Biochemist: The target is a tetratricopeptide repeat group 5 domain-containing protein from a Rhodospirillales bacterium, possibly just one domain of it.

Target: MTKLSLKRSSSVGIRKLVASLTDTEPSRDGNDDGLQGGGKPSGLMATAIAYLEKDDFDKAAKLLEVLASENNTQAQLLYAELNFTGRGHPQHFEKALFWALSAFLGGQENAAPLAAKLRRFISADAQNTIIRDLGSVLRKRSMNGDVSAIPQLAAWHFALAEPADLNQAYSWYAVAVALGDSASERERDELLKQLSPSQVKKAQVDAKAIFNRIKSGKG

Starting binder: SLEERLIAKALAINREIDRLEAEAARAIKEGQSKRRILQLAKAVADLEVLLDRTQAQIEEEQARQARQ

The predicted pose of the binder on its target:
């Protein structure tokens, strides 16, 4: 009897992620390090990569957790992968989903397959709680003036909220642009095409109010 | 035979997964919406579950035939 074996990869894999971080070519028109705008260049990230290359997953996981909590989106994806594979510490699928979704909203779109696969291991109620908790974290960071979190919160309203809240997504992208995140202009303008004139008026009033609260909260 | 039909189904599912993964890669490269990228990833994940189930059915049928 011949066994049918069809192998599927459902995650990016630690080696591929590390390779992409060490082989990124500079862009002539933008950020040449490939990191999210909210992530700072960090020698700690280089140290984490070195641990991963040596298979020292325990030390890598400890450092990546810190970097992920500081909203380094590449660290979030690597930490999600470690929580999914159980390297460096036992598997934790709910943490893996939280950080995979966080990385995805932050521009690590390769996190989407991991997030989708994790759904089979996590109850619908727990998935909803994770999504809600992520939104709460992003809102807190955004209101405290973390400009990198603002487009992530906007993306949360559009891509993860049920139902999608296009008015809120537009408002937060508009705030991000006003605070200097020019990358959000395209997303803001694409959402604008989907809103009625009365929705645009309301969303722009809301964006002004949010902007003012963030600026008065210690610009 | 049942086994042959199940193998054909598994191969068809695998081809559809390949197609959707290519579509997702293209969507990312083209900067399509995050909502669409998540939808494609979900479709792939759902087909992966179906593929696993179909492969288990093939193994069950092969075991049944071996008992005859």
């Amino acid at each position: 009897m011949t066994k049918l074996s069809l192998k599927r990869s459902s995650s990016v894999g630690i080696r591929k992620l590390v390779a992409s971080l060490t082989d990124t070519e500079p862009s002539r028109d933008g950020n040449d390090d490939g990191l999210q705008g909210g992530g700072k260049p960090s020698g700690l990230m280089a140290t984490a990569i070195a641990y991963l290359e040596k298979d020292d997953f325990d030390k890598a996981a400890k450092l990546l957790e810190v970097l992920a909590s500081e909203n380094n989106t590449q660290a979030q994806l690597l930490y999600a992968e470690l929580n999914f594979t159980g390297r460096g510490h036992p598997q934790h699928f709910e943490k893996a989903l939280f950080w995979a979704l966080s990385a995805f909203l932050g521009g690590q779109e390769n996190a989407a397959p991991l997030a989708a696969k994790l759904r089979r291991f996590i109850s619908a109620d727990a998935q909803n709680t994770i999504i809600r908790d992520l939104g709460s974290v992003l809102r807190k960071r955004s209101m405290n003036g973390d400009v990198s979190a603002i487009p992530q919160l906007a993306a949360w309203h559009f891509a993860l909220a049920e139902p999608a809240d296009l008015n809120q997504a537009y408002s937060w992208y508009a705030v991000a642009v006003a605070l200097g995140d020019s990358a959000s202009e395209r997303e803001r303008d694409e959402l604008l095409k989907q809103l009625s004139p009365s929705q645009v008026k309301k969303a722009q009033v809301d964006a002004k109010a949010i902007f003012n609260r963030i600026k008065s909260g210690k610009g | 035979s049942l086994e042959e039909r199940l193998i054909a189904k598994a191969l068809a599912i695998n081809r559809e997964i390949d197609r959707l993964e290519a579509e997702a890669a293209r969507a990312i490269k083209e900067g399509q919406s995050k909502r669409r990228i998540l939808q494609l990833a979900k479709a792939v994940a759902d087909l992966e579950v179906l593929l696993d189930r179909t492969q288990a059915q093939i193994e069950e049928e092969q075991a049944r035939q071996a008992r005859q």

Where does this minibinder sit?

Structural biologist: Its two helices lie against a mostly helical site that includes target residues F104 to R120, A155 to L160 and the N-terminal stretch. All structures and outcomes here are computed rather than measured.

Biochemist: What does I7Q/S33D/K42F do to the binder?

Structural biologist: It is predicted to improve binding and becomes the current lead. In helix 2, K42 only grazed target A116, whereas F42 rests against A116 and R119, plausibly helping by removing a positive charge near that arginine. Loop residue 33 stays on target F158, and Q7 loosens from target L4. No substitution can be credited alone.

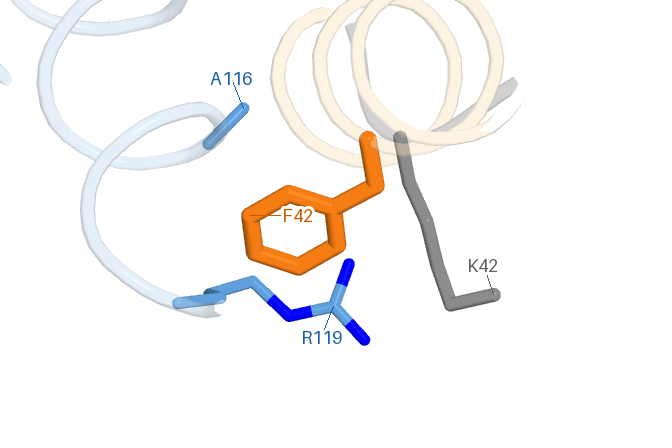
K42F beside target A116 and R119, with the old side chain gray, the new one orange and target residues blue. Only one of the repeated predictions is pictured each time, with dashes for its possible hydrogen bonds; the text goes by what most predictions agree on, which may be fewer bonds.

Biochemist: And Q62R, late in helix 2?

Structural biologist: Predicted affinity is essentially unchanged, so the lead stands. Arginine makes fuller contact with target K3 but brings like charges together, and the effects may cancel.

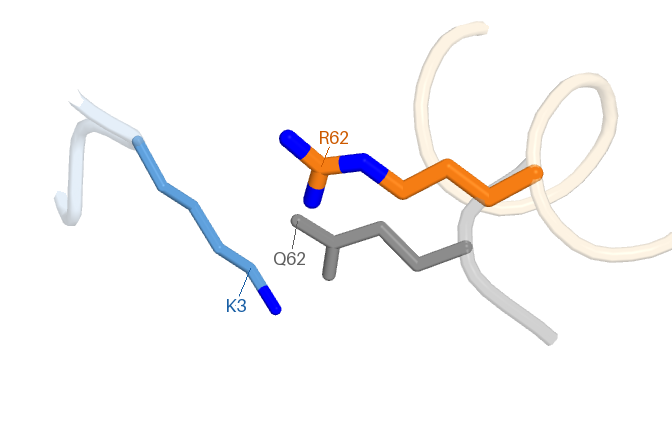
Q62R with target K3.

Biochemist: How does E21D/K34N fare?

Structural biologist: It is expected to reduce affinity and is dropped. K34, early in helix 2, lay across target F104, L105 and A155, while asparagine reaches only F104. In helix 1, the shorter D21 loses the salt bridge to target R8, and other contacts with target L6 and R8 disappear. Either shortening could be responsible.

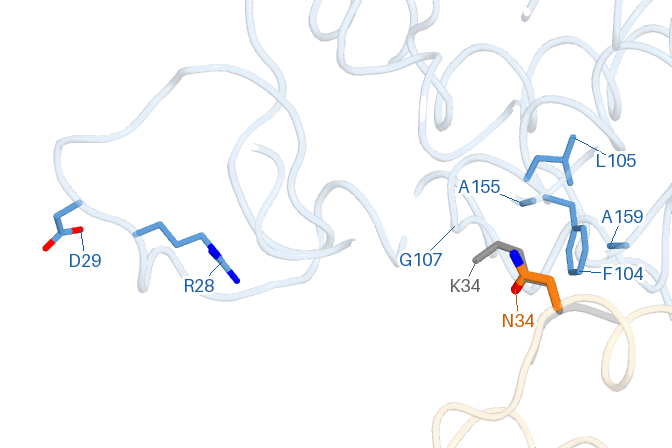
K34N with target residues including F104, L105 and A155.

Biochemist: What about N14A/D33N/K34T?

Structural biologist: The calculation disfavors it, so we keep the lead. N33 stays against target F158, but A14 gives up target L6 and a hydrogen bond to R8, and helix 1 loses its salt bridges to that arginine. T34 retains only target F104, suggesting again that lysine's reach matters, though it never changes alone.

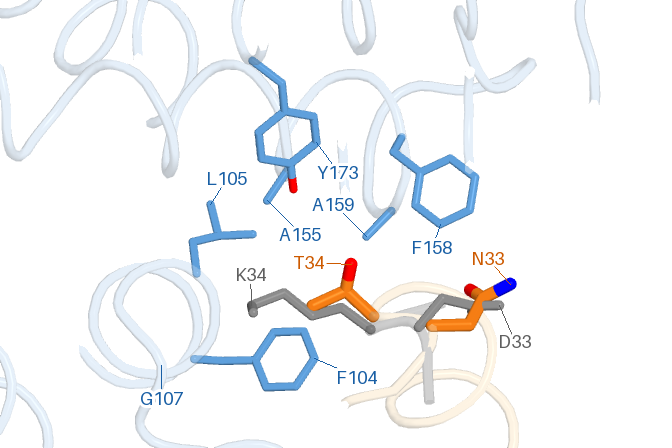
K34T/D33N with target residues including F104, L105, A155 and F158.

Biochemist: Does E3V, near the binder's N-terminus, matter?

Structural biologist: Predicted binding hardly moves, and E3 stays. Neither side chain touches the target consistently, and binder Q55 leaves target L6 at no evident cost.

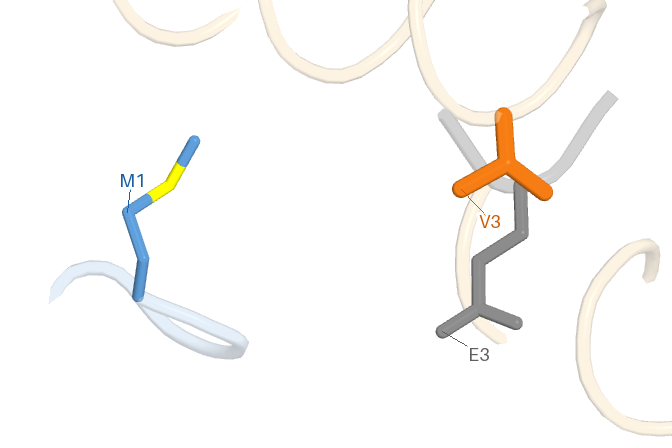
E3V with target M1.

Biochemist: What happens with L38D/E48T, both in helix 2?

Structural biologist: Predicted affinity is far lower, and the pair is discarded. No reliable binding arrangement emerges, so the new contacts are unknown. L38 sat against target F104 and A112, while E48 only brushed target R8 and S10. A short, charged aspartate on that nonpolar patch is the likelier culprit, by inference.

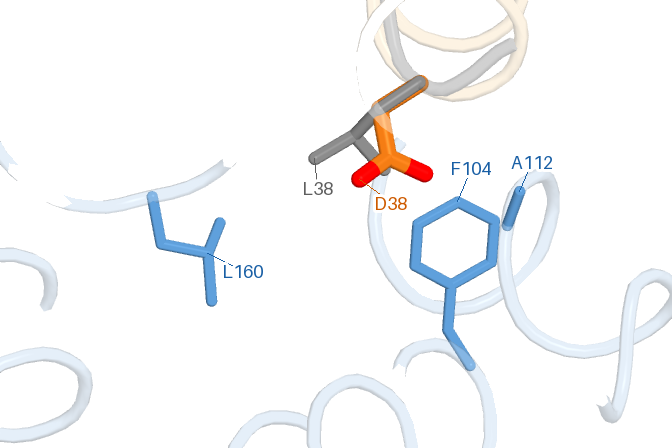
L38D laid onto the earlier design's pose, with target F104, A112 and L160.

Biochemist: And N14E/A24L, in helix 1?

Structural biologist: This candidate is expected to enhance affinity and takes over as the current lead. Position 14 loses its contacts with target L6 and R8, and L24 just skims target P113, so local contacts explain little. The gain may lie elsewhere: binder I37 now meets target E109, and binder D52 forms a salt bridge with target R120.

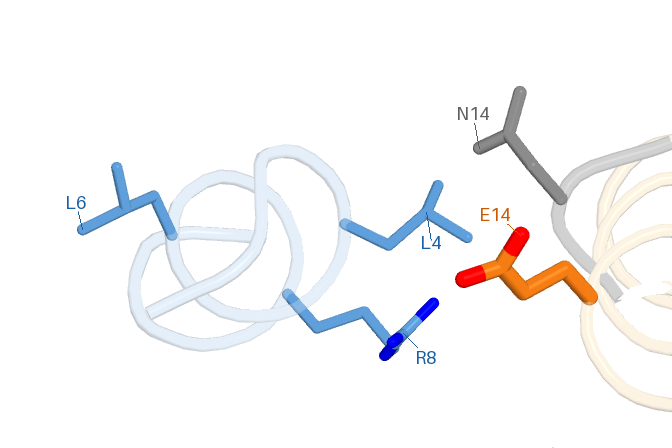
N14E with target L4, L6 and R8.

Biochemist: Where does I28H/D33E/E48L leave us?

Structural biologist: It is predicted to weaken binding greatly, so the lead holds. H28, in helix 1, still touches target E109, E33 remains on target F158, and L48 settles against target R8. Binder K34, however, loses its salt bridge to E109. That may contribute, but the contacts don't fully explain so large a drop.

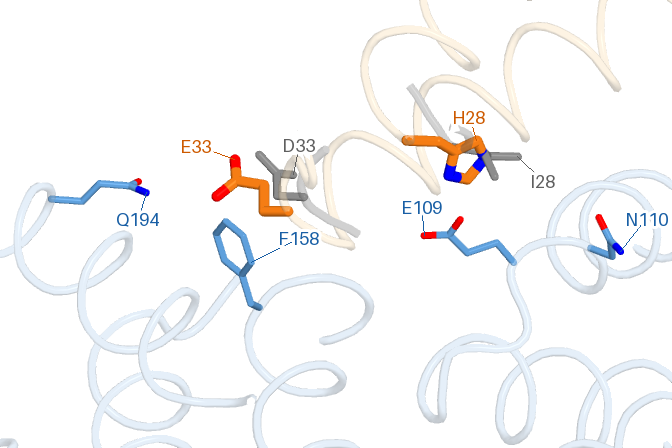
I28H/D33E with target residues including E109, N110 and F158.

Biochemist: What comes of F42L/E48P?

Structural biologist: Predicted affinity is lower, and neither is kept. L42 holds target A116 but loses R119, P48 touches target L4, and binder D52 loses its bridge to target R120. Proline lacks the backbone NH that a helix needs, so distortion of helix 2 could matter as much as the missing ring.

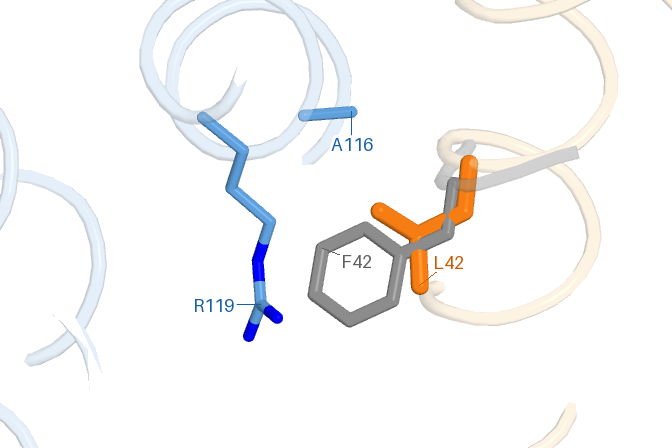
F42L with target A116 and R119.

Biochemist: How about F42Y/D46Q/Q55R?

Structural biologist: The calculation is indifferent, leaving the lead in place. Y42 keeps target R119 but not A116. The salt bridges from binder D46 to R119 and binder D52 to target R120 vanish, and R55 approaches the like-charged target R8. The contacts don't explain why this is tolerated.

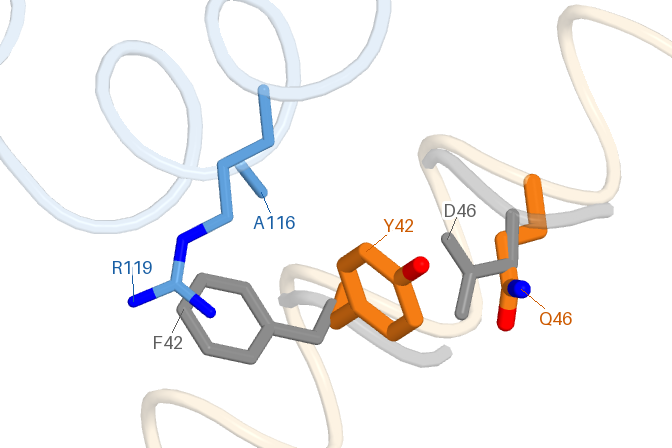
F42Y/D46Q with target A116 and R119.

Biochemist: And E14Q/L38K/L51F?

Structural biologist: Binding is predicted to stay about the same, so it isn't adopted. Q14 makes only glancing contacts, and F51 leans on target R8. K38 leaves target A112 but keeps F104, and adds L160, a hydrogen bond to the A159 backbone and a salt bridge to E162. Unlike aspartate, lysine can presumably cover nonpolar surface while carrying its charge to a partner.

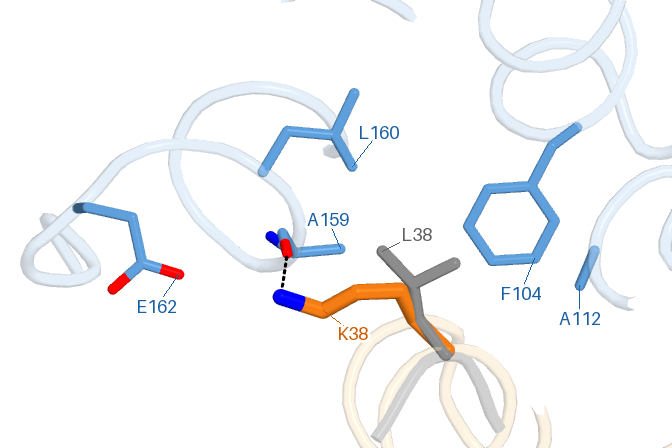
L38K with target F104, A112, A159, L160 and E162.

Biochemist: What does F42M do alone?

Structural biologist: It makes no real difference to predicted affinity, and F42 stays. Methionine lets go of target A116 but still lies against R119, so an aromatic ring appears dispensable.

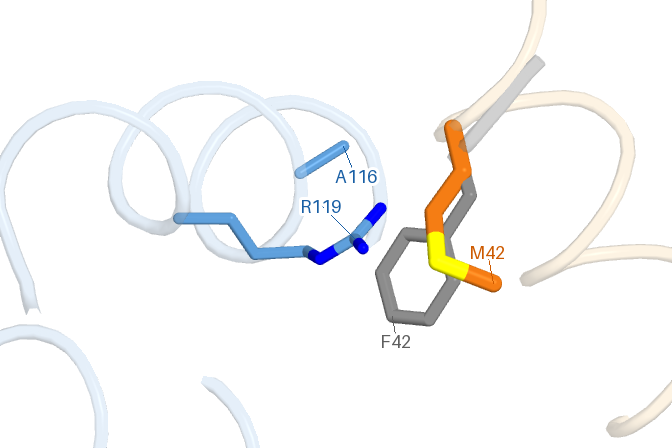
F42M with target A116 and R119.

Biochemist: And I17T, in helix 1?

Structural biologist: The calculation rates it level with the lead, which we retain. Threonine sits more fully against target R8 than isoleucine did, apparently to little effect.

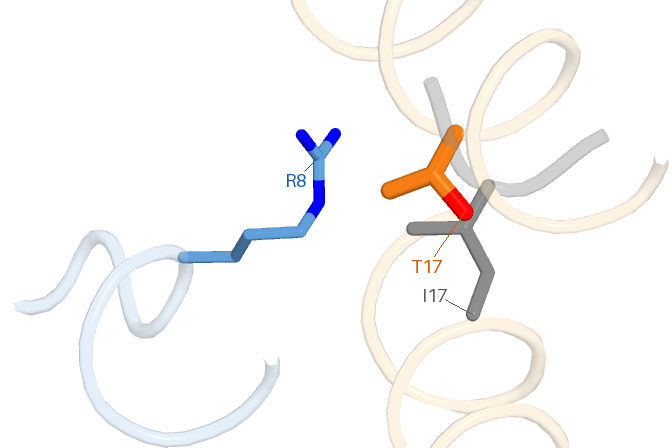
I17T with target R8.

Biochemist: What is the outcome for G31D/A41V/F42V?

Structural biologist: It is predicted to impair binding severely and is set aside, with no trustworthy complex to inspect. Loop residue G31 had been just touching target R186, A41 sat on target A112, and F42 covered target A116 and R119. Replacing glycine may strain the loop, and adjacent beta-branched valines may suit helix 2 poorly.

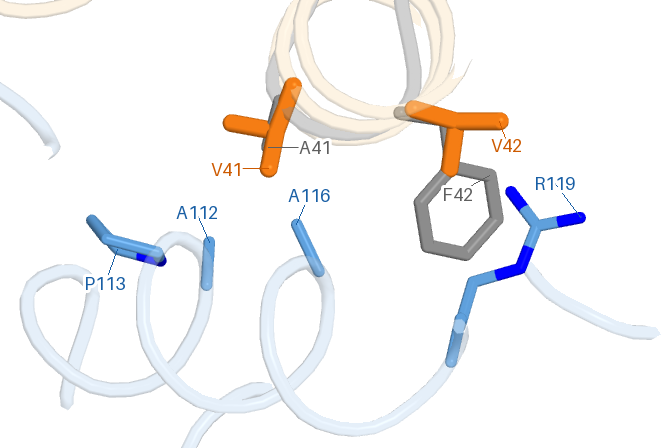
A41V/F42V with target A112, P113, A116 and R119.

Biochemist: What about A45D, midway along helix 2?

Structural biologist: Predicted affinity is higher, making this the current lead. Aspartate keeps alanine's contact with target A116 and adds salt bridges to target R119 and R120. Binder E48 replaces D52 in pairing with R120, and the F42 backbone gains a hydrogen bond to R119. This substitution earns the credit alone, probably by complementing the arginines' charge.

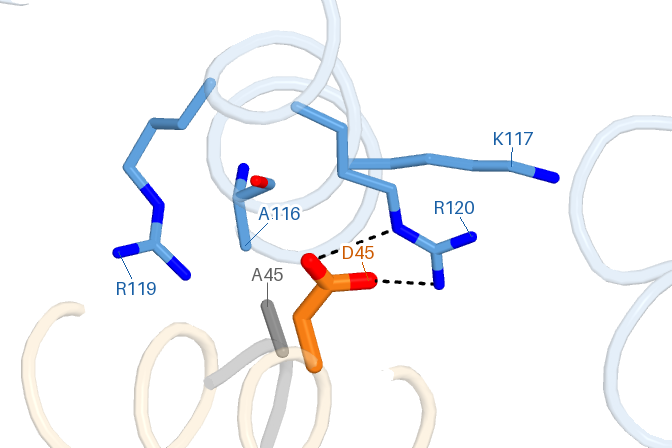
A45D with target A116, K117, R119 and R120.

Biochemist: And A41V by itself?

Structural biologist: That is disfavored by the calculation, so alanine stays. Valine adds target P113 to the A112 contact, but the binder shifts. Its F42 picks up target A115, while its I28, K34 and I37 all lose target E109. There seems to be little room at 41, which also fits the earlier valine candidate.

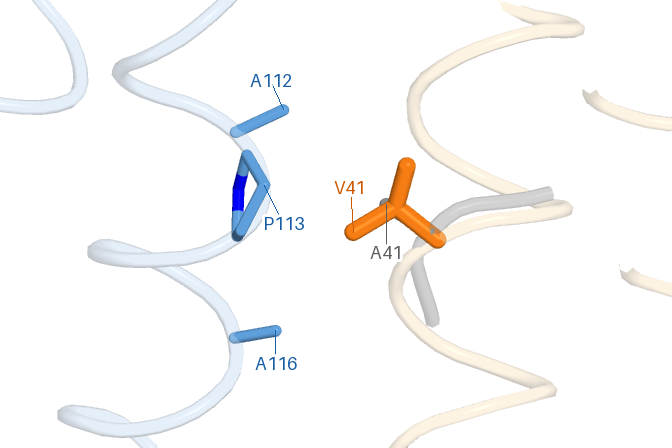
A41V with target A112, P113 and A116.

Biochemist: How does D33S/E48D/D52N compare?

Structural biologist: Its predicted affinity is much the same, and the lead is unchanged. D48 preserves the salt bridge to target R120, position 52 skirts that arginine either way, and S33 eases off target F158. The aspartates at 33 and 52 look optional here.

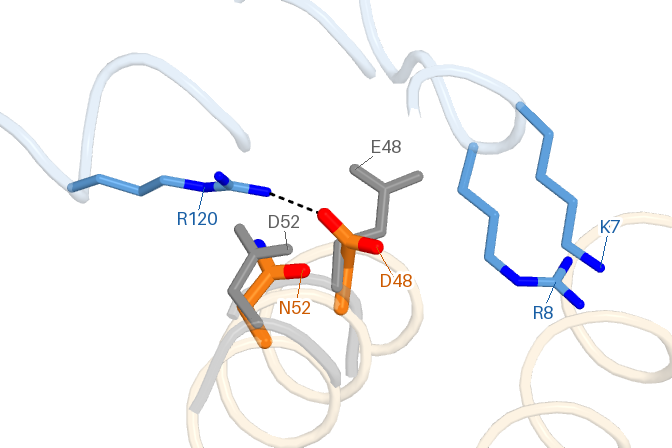
E48D/D52N with target K7, R8 and R120.

Biochemist: And I17K/R35K/E48K?

Structural biologist: No clear change in binding is predicted, so these aren't carried forward. Position 17 has no persistent contact before or after, and K35 rests on target F158 and A159 as arginine did. K48 forfeits the bridge to target R120, the binder shifts, and its D45 loses the bridge to target R119. The contacts leave this tolerance unexplained.

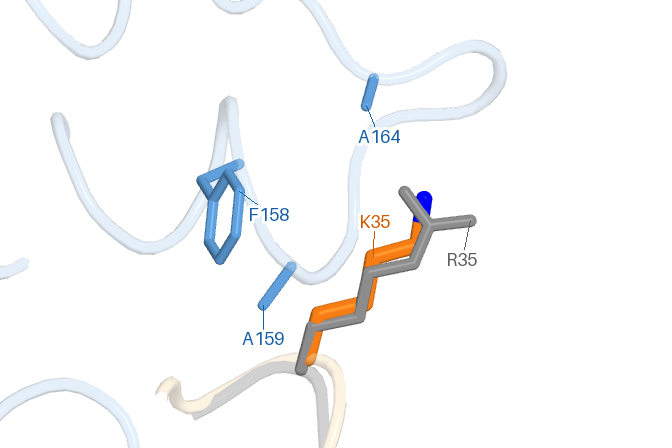
R35K with target F158, A159 and A164.

Biochemist: Which design comes out best overall?

Structural biologist: The one carrying I7Q/N14E/A24L/S33D/K42F/A45D. It is predicted to bind far better than the start, with a confidently modelled interface.

Final binder: SLEERLQAKALAIEREIDRLEAELARAIKEGQDKRRILQLAFAVDDLEVLLDRTQAQIEEEQARQARQ

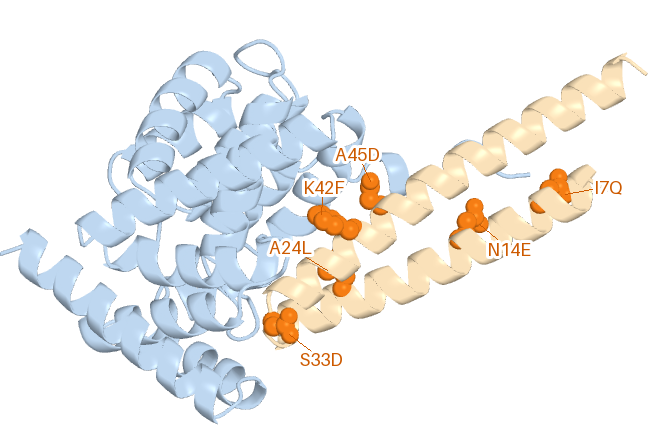
The whole final complex, with the target pale blue, the binder pale orange and side chains that differ from the start as orange spheres.

Biochemist: So what does this target want from a binder?

Structural biologist: The predictions favor an interface carried by helix 2 and the residues just before it. Binder K34 spans target F104, L105 and A155 and, with binder I28 and I37, engages target E109. Arginine or lysine at binder position 35 covers target F158 and A159. They also favor a long side chain at 38, leucine or lysine, against target F104, and a small alanine at 41 against target A112. Phenylalanine, tyrosine or methionine at 42 suits target R119.

The clearest single gain is aspartate at binder position 45, facing target R119 and R120. The binder's neighboring acids at 46 and 48 appear more replaceable, and contacts with the target's N-terminal stretch seem expendable.

The calculations argue against valine at binder position 41. Less certainly, since these came in combinations, they disfavor shortening K34, aspartate at 38, proline within helix 2 and changes that cost the contacts with target E109.